# Tuning an antibody Fv against a cyanobacterial DUF1508 protein

The most distinctive residue at this site is a loop tryptophan, the only one in the target sequence, which comes from a DUF1508 domain-containing protein of Cyanobacteriota. The site also takes in strands bearing aliphatic and polar side chains, and one face of a helix. Every structure and binding outcome here comes from computation, with no experiment behind it.

Target sequence: MRAPAAERYVLRENCTGSYLSLNHQTQSIEGVSSVEAAWNYHSHEGAVNHALLIGQTHGETPDVVKLA

Starting Fv: VH: EVQLVQSGAEVKKPGSSVKVSCKASGGIFRNYVYSWVRQAPGQGLEWMGGIVPRNGKTNYAQKFQGRVTITADESTSTAYMELSSLRSEDTAVYYCARGLTPGNPGLSWGQGTLVTVSS VL: NFMLTQPHSVSESPGKTVTISCTRSSGSIEDNFVYWYQQRPGSAPTTVIYRDDERASGVPDRFSGSIDSSSNSASLTISGLKTEDEADYYCQSYDTSLKVVVFGGGTKLTVL

Here is the predicted structure of the unmutated complex.
């Protein structure tokens, strides 16, 4: 019996196409160029919920992008 | 460097109110969410509520609804928590915390403010 | 809202590995991220695990976080235990529908 393939999502800033992550030094959201460096989400609903929450704080709601 | 610096310890009588301040440095104030978490002696962390300064929206734990008011002043980069109708069980250390979203209160924490309520 | 249940205390010897569990009572543990905080006696909490499994800045590799959907729980694992790891540990998540933060009850780690 095999576990199903894990689905993963990232958030992408519309203007730049960059993926969102935390800059630990400045404690701010930063754009990164690779999905490996970005925040990864395990469910679509979780990703959408957090995108909306980021939009409330940051002023712009990022796109949810499903990874293969 | 990110810092959250809170106002000093307070001793209060039952029935009074307390207002604790939390001055933030580092980063742009309105890009964060500010939360208040308290800890009674020997007890765990208890979330009280939080504010999104960008739009002024607040959310409070049911237990504190009606007694707590959380505000933010962007011009001074300061968040505030006011707790009214104090009782002895409100004796606790009150922490402010700063996060990136309402779901993440504790990216960084203030030093804590002891509020003692005694008759 | 849901509760996050942690063991009241755990203990283990220096150099060993300990796992602290955090079980969500209703709804899925995967609905929102789980964060872990360390609090040494007399100090403010600090973040050790961000977003389920991402270590906060300056946190050693021997700290790791994980999610187990089948038991509806999160875990904080500390390998190579050191005496400075003796602290209280709290998990935390978010209830999206009620818009409230939920903390676990906390776990006292003793390093014998």

Numbering is sequential along each chain and follows no antibody scheme. Binder residues carry VH or VL, and unprefixed residues are the target's. Each design is built on and compared with the template, meaning the best design so far.

## Design 1

As a result of VH Leu100Arg + VL Ser57Arg, predicted affinity decreases sharply. In the starting Fv, VH Leu100 in CDR-H3 rests against Ile29 and Trp39, and VL Ser57 in CDR-L2 against His24. The mutant cannot be placed reliably, so its contacts are unknown. A long cation plausibly suits that hydrophobic patch poorly, but either arginine could be responsible.

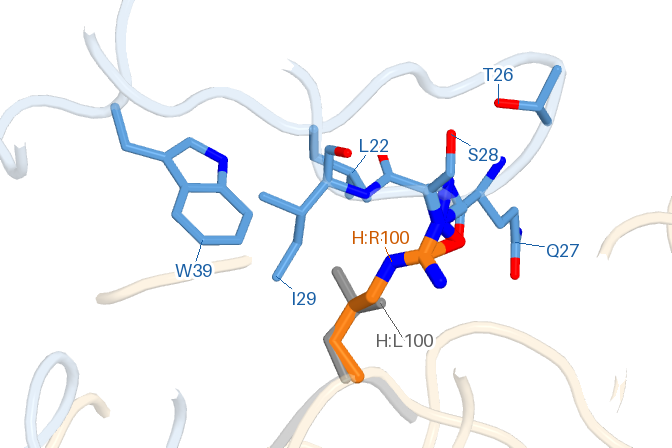
VH Leu100Arg near Leu22, Ile29 and Trp39, with the old side chain gray, the new one orange and target residues blue. Only one of the repeated predictions is pictured each time, with dashes for its possible hydrogen bonds; a bond that most other predictions lack is treated as absent in the text.

## Design 2

The mutant VH Gly103Ser + VH Asn104Asp + VL Thr96Asn shows enhanced predicted binding. In CDR-L3, VL Asn96 settles against Asn49 of the helix, which the threonine only grazes. VH Ser103 brushes His50 and Leu53, while VH position 104 has no lasting contact before or after. The Asn49 contact is the likeliest explanation, though it is not isolated. All three edits enter the template.

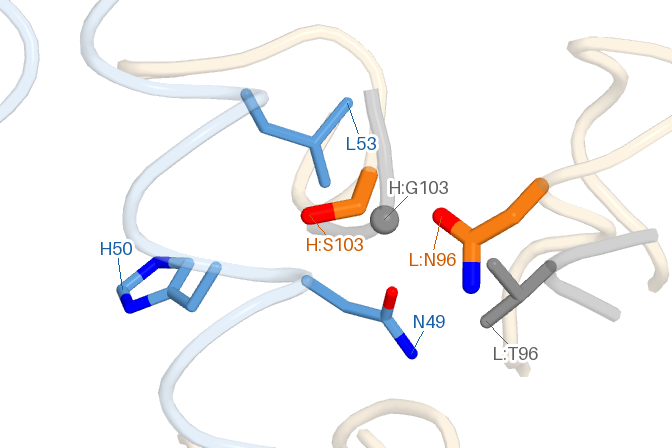
VL Thr96Asn and VH Gly103Ser with Asn49, His50 and Leu53.

## Design 3

Carrying VH Arg98Leu + VH Leu100Asp + VL Asp31Leu, the binder is predicted to bind worse than the template. Gln27 loses its hydrogen bonds from VH Arg98, VH Tyr32 and VH Ser108. VH Asp100 keeps the template's backbone bond to His58 but puts a carboxylate against Ile29, probably at a desolvation cost. VL Leu31 removes a like charge near Glu45 and packs there, without rescuing the combination.

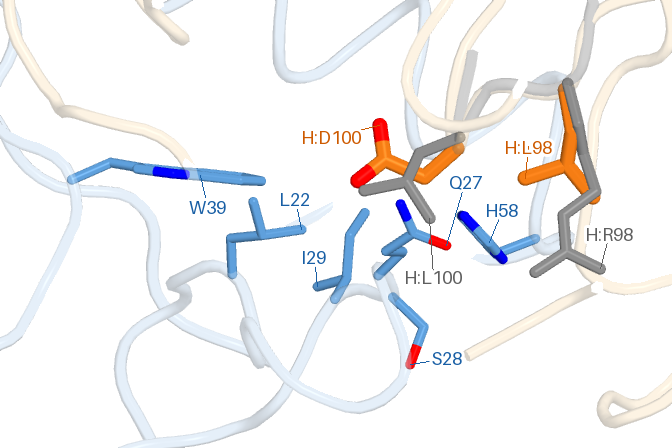
VH Leu100Asp and VH Arg98Leu with Gln27, Ile29 and His58.

## Design 4

With VH Arg54Tyr + VH Leu100His + VL Glu54Asp, computed affinity decreases. In CDR-H2, VH Tyr54 lies along Thr57, His58 and Gly59 but lacks the arginine's hydrogen bond to the Thr57 backbone. VL Asp54, a methylene shorter than glutamate, loses the bond to His24. VH His100 keeps Ile29 and trades Ser28 for Trp39. The new contacts apparently do not repay the lost ones.

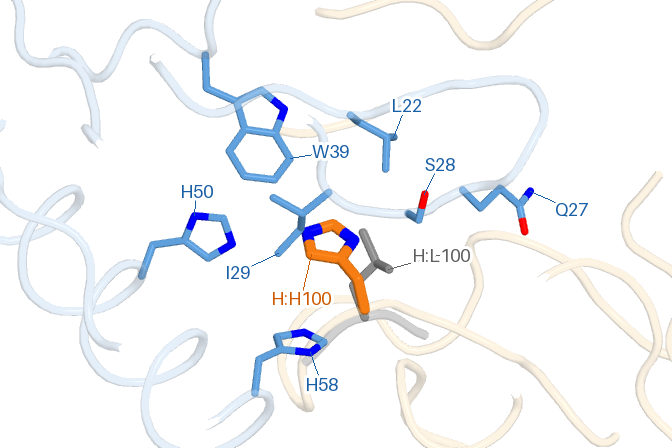
VH Leu100His with Ser28, Ile29, Trp39 and His58.

## Design 5

In the mutant VH Pro105Ile + VL Glu30Val, predicted binding is preserved. Neither residue at VH position 105 engages the target steadily. VL Val30 in CDR-L1 turns a glancing contact with Ser43 into packing and a backbone hydrogen bond. The contacts do not explain why this brings no gain, and the template stays as it is.

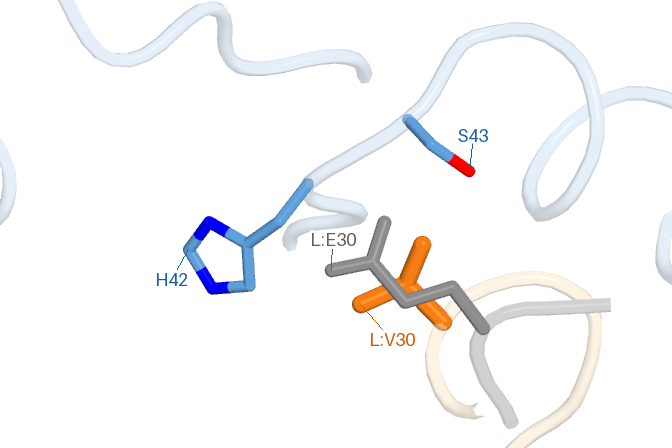
VL Glu30Val with His42 and Ser43.

## Design 6

Carrying VH Val33Ile + VH Val52Tyr + VH Ser108Met, the Fv is expected to bind worse than the template. VH Ile33 still meets Thr57. VH Tyr52 gains a hydrogen bond to the Thr57 backbone while VH Arg54 loses its own, suggesting that the ring displaces its neighbour. VH Met108 gives up the serine's bond to Gln27, and VH Leu100 comes off Ile29.

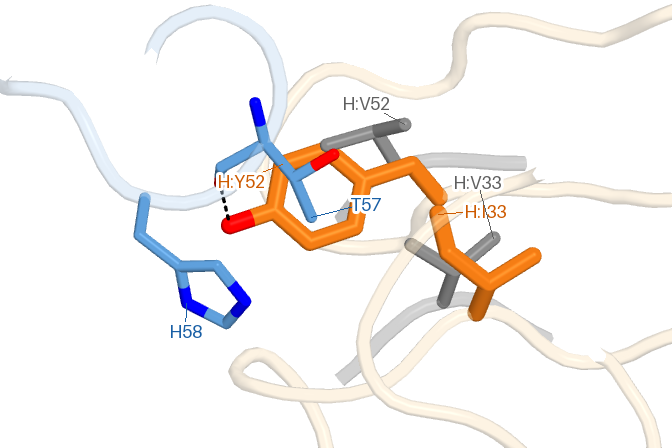
VH Val52Tyr and VH Val33Ile with Thr57 and His58.

## Design 7

As a result of VH Val52Ile + VH Leu100Ser, predicted affinity increases. The longer VH Ile52 reaches Thr57, although VH Val33 loses it. VH Ser100 retains the Ile29 contact and the backbone bond to His58, and VH Leu107 now meets Leu22. A smaller residue may let CDR-H3 sit closer, but the two edits cannot be separated. Both are carried forward.

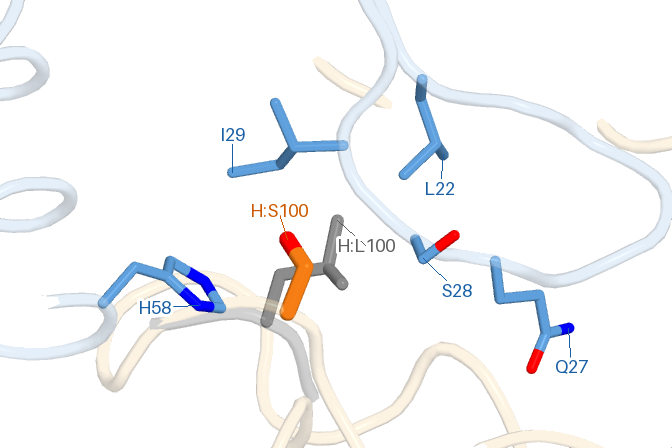
VH Leu100Ser with Leu22, Ile29 and His58.

## Design 8

The mutant VH Ser100Val + VL Ala56Pro has enhanced binding in the model. VH Val100 touches Leu22 as well as Ile29, a sensible match of compact hydrocarbon to aliphatic surface. In CDR-L2, VL Pro56 leans on His24, where alanine has no stable contact. VL Arg51 also picks up Tyr41, and VH Val33 returns to Thr57 as VH Ile52 leaves it. Either edit may drive the gain, and both join the template.

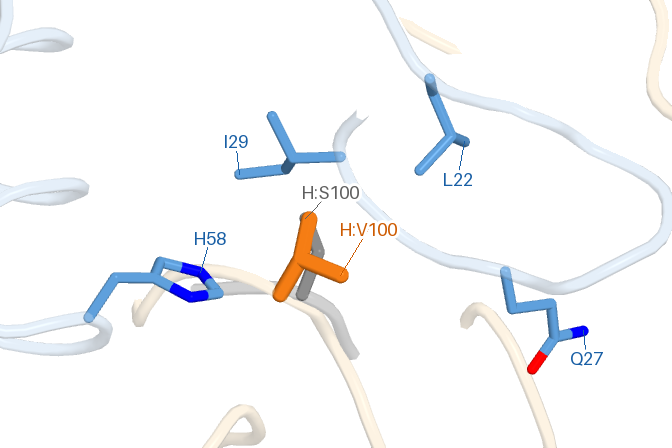
VH Ser100Val with Leu22, Gln27, Ile29 and His58.

## Design 9

With VH Ile52Lys + VH Thr101Ser + VL Arg55Asn, the binder is predicted to bind worse than the template. VH Thr101 spans Leu53 and Ile54 on the helix, whereas serine, lacking the methyl group, holds only Leu53. VH Lys52 stays against Gln56, and VL position 55 remains marginal to His24. Lost helix packing is the most visible candidate, though the charge changes may also matter.

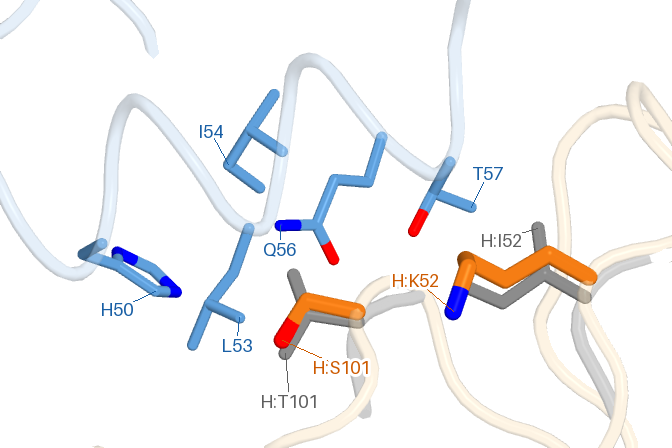
VH Thr101Ser and VH Ile52Lys with Leu53, Ile54 and Gln56.

## Design 10

Following VH Val100His + VH Ser103Phe, computed affinity decreases steeply. VH His100 keeps the valine's partners, and VH Phe103 adds packing on Asn49, His50 and Leu53. However, VL Arg51 loses both Tyr41 and its bond to the Asn40 backbone. Two added rings in CDR-H3 may push the Fv out of position, which would explain how more local contact can accompany a poorer fit.

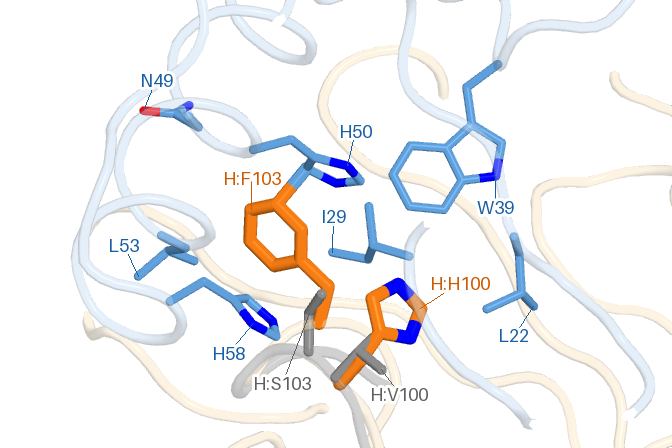
VH Val100His and VH Ser103Phe with Leu22, Ile29, Asn49, His50 and Leu53.

## Design 11

In the mutant VH Arg54Asp + VH Leu107Thr, predicted binding is greatly diminished. Aspartate cannot donate the arginine's hydrogen bond to the Thr57 backbone, and the His58 contact goes too. VH Thr107 merely skims Gln27, whereas leucine sits against Leu22 and Gln27 and bonds to the latter through its backbone. Loosening two separate anchors probably accounts for the size of the drop.

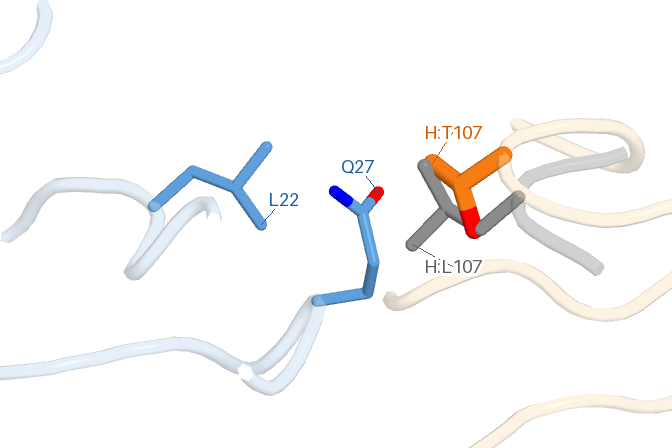
VH Leu107Thr with Leu22 and Gln27.

## Design 12

Carrying VH Thr101Val + VH Pro102Leu, the Fv is modelled as binding worse than the template. VH Val101, similar in shape to threonine, keeps Leu53 and Ile54. VH Leu102 loses the proline's contact with Leu53, and VL Arg51 again lets go of Asn40 and Tyr41. The proline's rigid ring may help shape CDR-H3 against the helix.

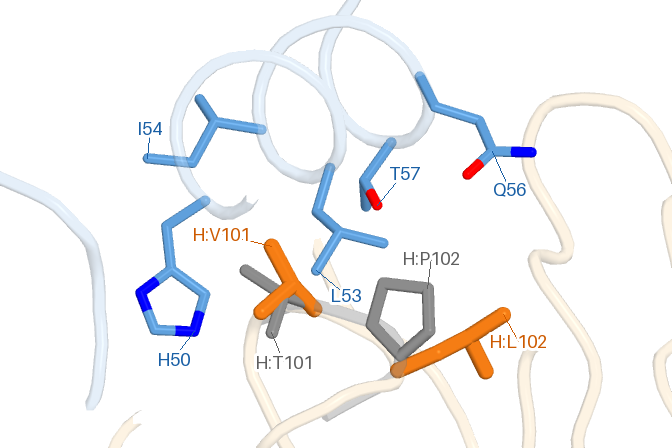
VH Thr101Val and VH Pro102Leu with Leu53, Ile54 and Thr57.

## Design 13

As a result of VH Arg98Ser + VL Arg51Leu + VL Tyr94Leu, expected affinity decreases. VL Leu51 stays on Trp39, but it misses Tyr41 and has no side-chain donor for the Asn40 backbone. VL Leu94 preserves the Leu53 contact. VH Ser98 drops only a faint contact with Gln27, although VH Val2 and VH Tyr32 also lose interactions there. Either region could contribute.

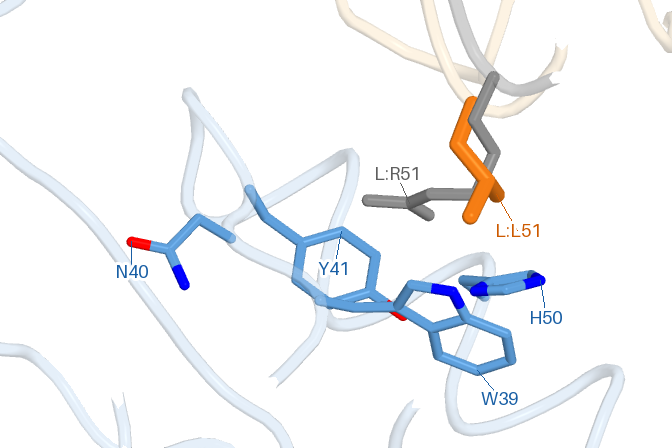
VL Arg51Leu with Trp39, Asn40 and Tyr41.

## Design 14

The mutant VH Tyr32Met + VH Asn55Phe + VL Asp52Asn shows diminished predicted binding. In CDR-H1, VH Met32 lacks the tyrosine's packing and hydrogen bond at Gln27. VH Phe55 gains His58 and Gly59, and VL position 52 stays out of steady contact. VH Arg54 and VL Arg51 both lose their bonds to the target backbone, so the cost may be partly indirect.

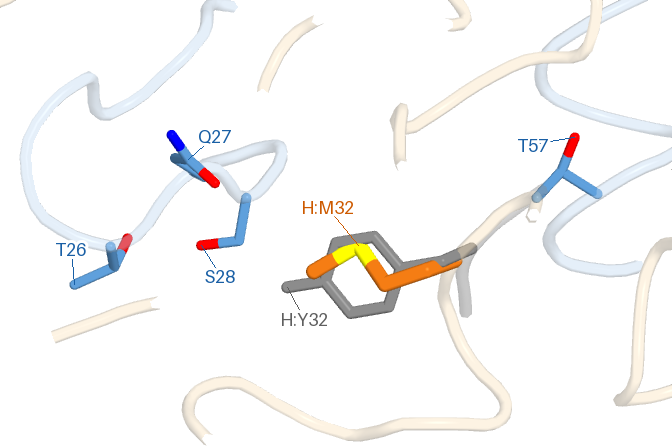
VH Tyr32Met with Thr26, Gln27, Ser28 and Thr57.

## Design 15

Carrying VH Pro102Leu + VH Leu107Asp + VL Arg51Met, the binder is predicted to bind worse than the template. VH Leu102 leaves Leu53. VH Asp107 abandons the hydrophobic Leu22 and hardly reaches Gln27, from which VH Val2 and VH Tyr32 also withdraw. VL Met51 covers Trp39, Tyr41 and His50 but forfeits the bond to Asn40. Each edit removes something, so none can be singled out.

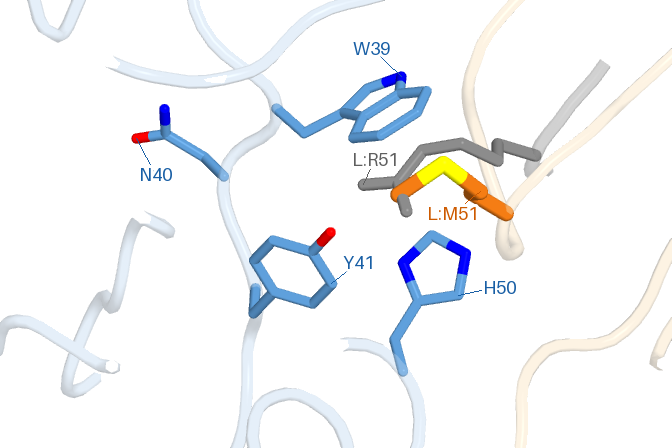
VL Arg51Met with Trp39, Asn40, Tyr41 and His50.

## Design 16

With VH Ser103Glu + VH Ser108Thr, modelled affinity decreases. VH Glu103 brushes His50 and Leu53 just as serine does, and VH Thr108 retains both a hydroxyl and the hydrogen bond to Gln27. The contacts do not account for this loss.

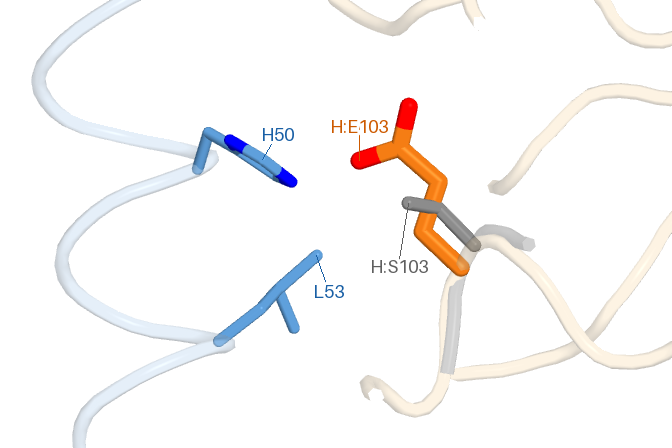
VH Ser103Glu with His50 and Leu53.

## Design 17

For the mutant VH Asn31Arg + VH Leu107Ser + VL Asn96Thr, computed binding is strongly diminished. VH Ser107 keeps the backbone bond to Gln27 but loses the leucine's packing there and on Leu22. Restoring VL Thr96 loosens the Asn49 contact, while VH position 31 remains peripheral. Together with designs 11 and 15, this suggests that the hydrophobic side chain of VH Leu107 matters.

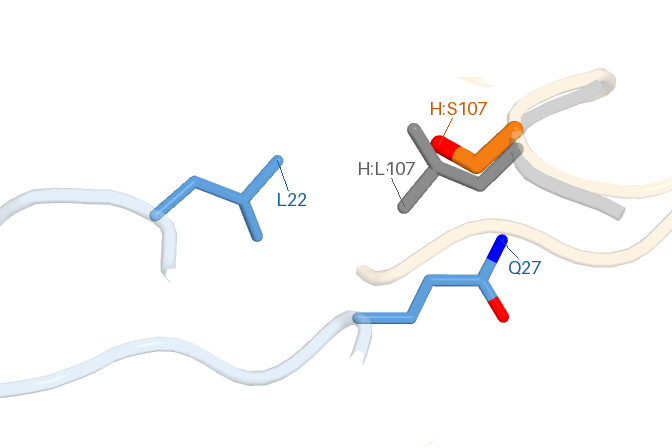
VH Leu107Ser with Leu22 and Gln27.

## Design 18

Carrying VH Tyr32Ser + VH Ile52Thr, the Fv is expected to bind like the template. VH Ser32 gives up Gln27, but VH Thr52 forms a hydrogen bond to Gln56, and VH Val2 exchanges its packing on Gln27 for a backbone bond. The tyrosine is apparently either dispensable or compensated for. Neither edit is kept.

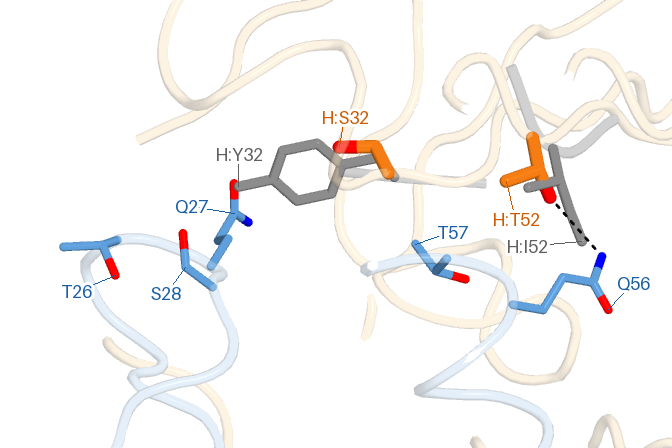
VH Tyr32Ser and VH Ile52Thr with Gln27, Gln56 and Thr57.

## What this target wants

The best design overall is design 8, which differs from the start by VH Val52Ile + VH Leu100Val + VH Gly103Ser + VH Asn104Asp + VL Ala56Pro + VL Thr96Asn. It is predicted to bind far better than the starting Fv, with moderate confidence in the modelled interface.

Final Fv: VH: EVQLVQSGAEVKKPGSSVKVSCKASGGIFRNYVYSWVRQAPGQGLEWMGGIIPRNGKTNYAQKFQGRVTITADESTSTAYMELSSLRSEDTAVYYCARGVTPSDPGLSWGQGTLVTVSS VL: NFMLTQPHSVSESPGKTVTISCTRSSGSIEDNFVYWYQQRPGSAPTTVIYRDDERPSGVPDRFSGSIDSSSNSASLTISGLKTEDEADYYCQSYDNSLKVVVFGGGTKLTVL

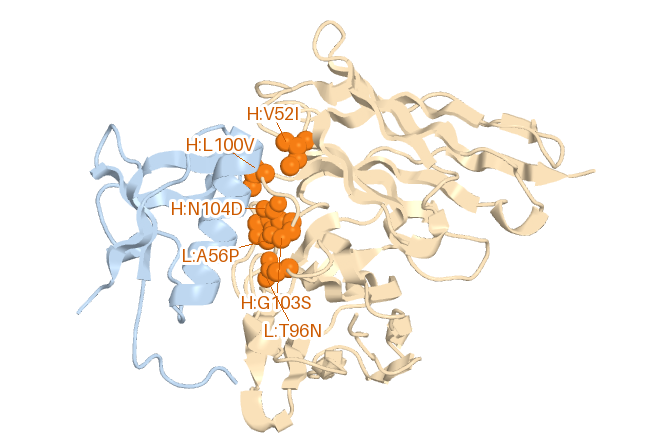
The whole final complex, with the target pale blue, the binder pale orange and side chains that differ from the start as orange spheres.

Because every design combines edits, preferences at single positions are inferences. In CDR-H3, the predictions favor a compact, uncharged residue such as VH Val100 against Leu22 and Ile29, and hydrophobic VH Leu107 across Leu22 and Gln27. VH Thr101 and VH Pro102 supply a branched side chain and a rigid ring for the Leu53 and Ile54 patch, while VH Ser108 offers Gln27 a hydroxyl.

Around that core, they favor long hydrogen-bond donors that reach the target backbone: VH Arg54 for Thr57, and VL Arg51 for Asn40 as it lies across Trp39 and Tyr41. His24 is served by the reach of VL Glu54 and the ring of VL Pro56, and Asn49 by the amide side chain of VL Asn96. A modest branched residue suits VH position 52.

The predictions argue against charged or aromatic residues at VH positions 100 and 103, short polar replacements for VH Leu107, and extra packing gained at the expense of the two arginines' hydrogen bonds.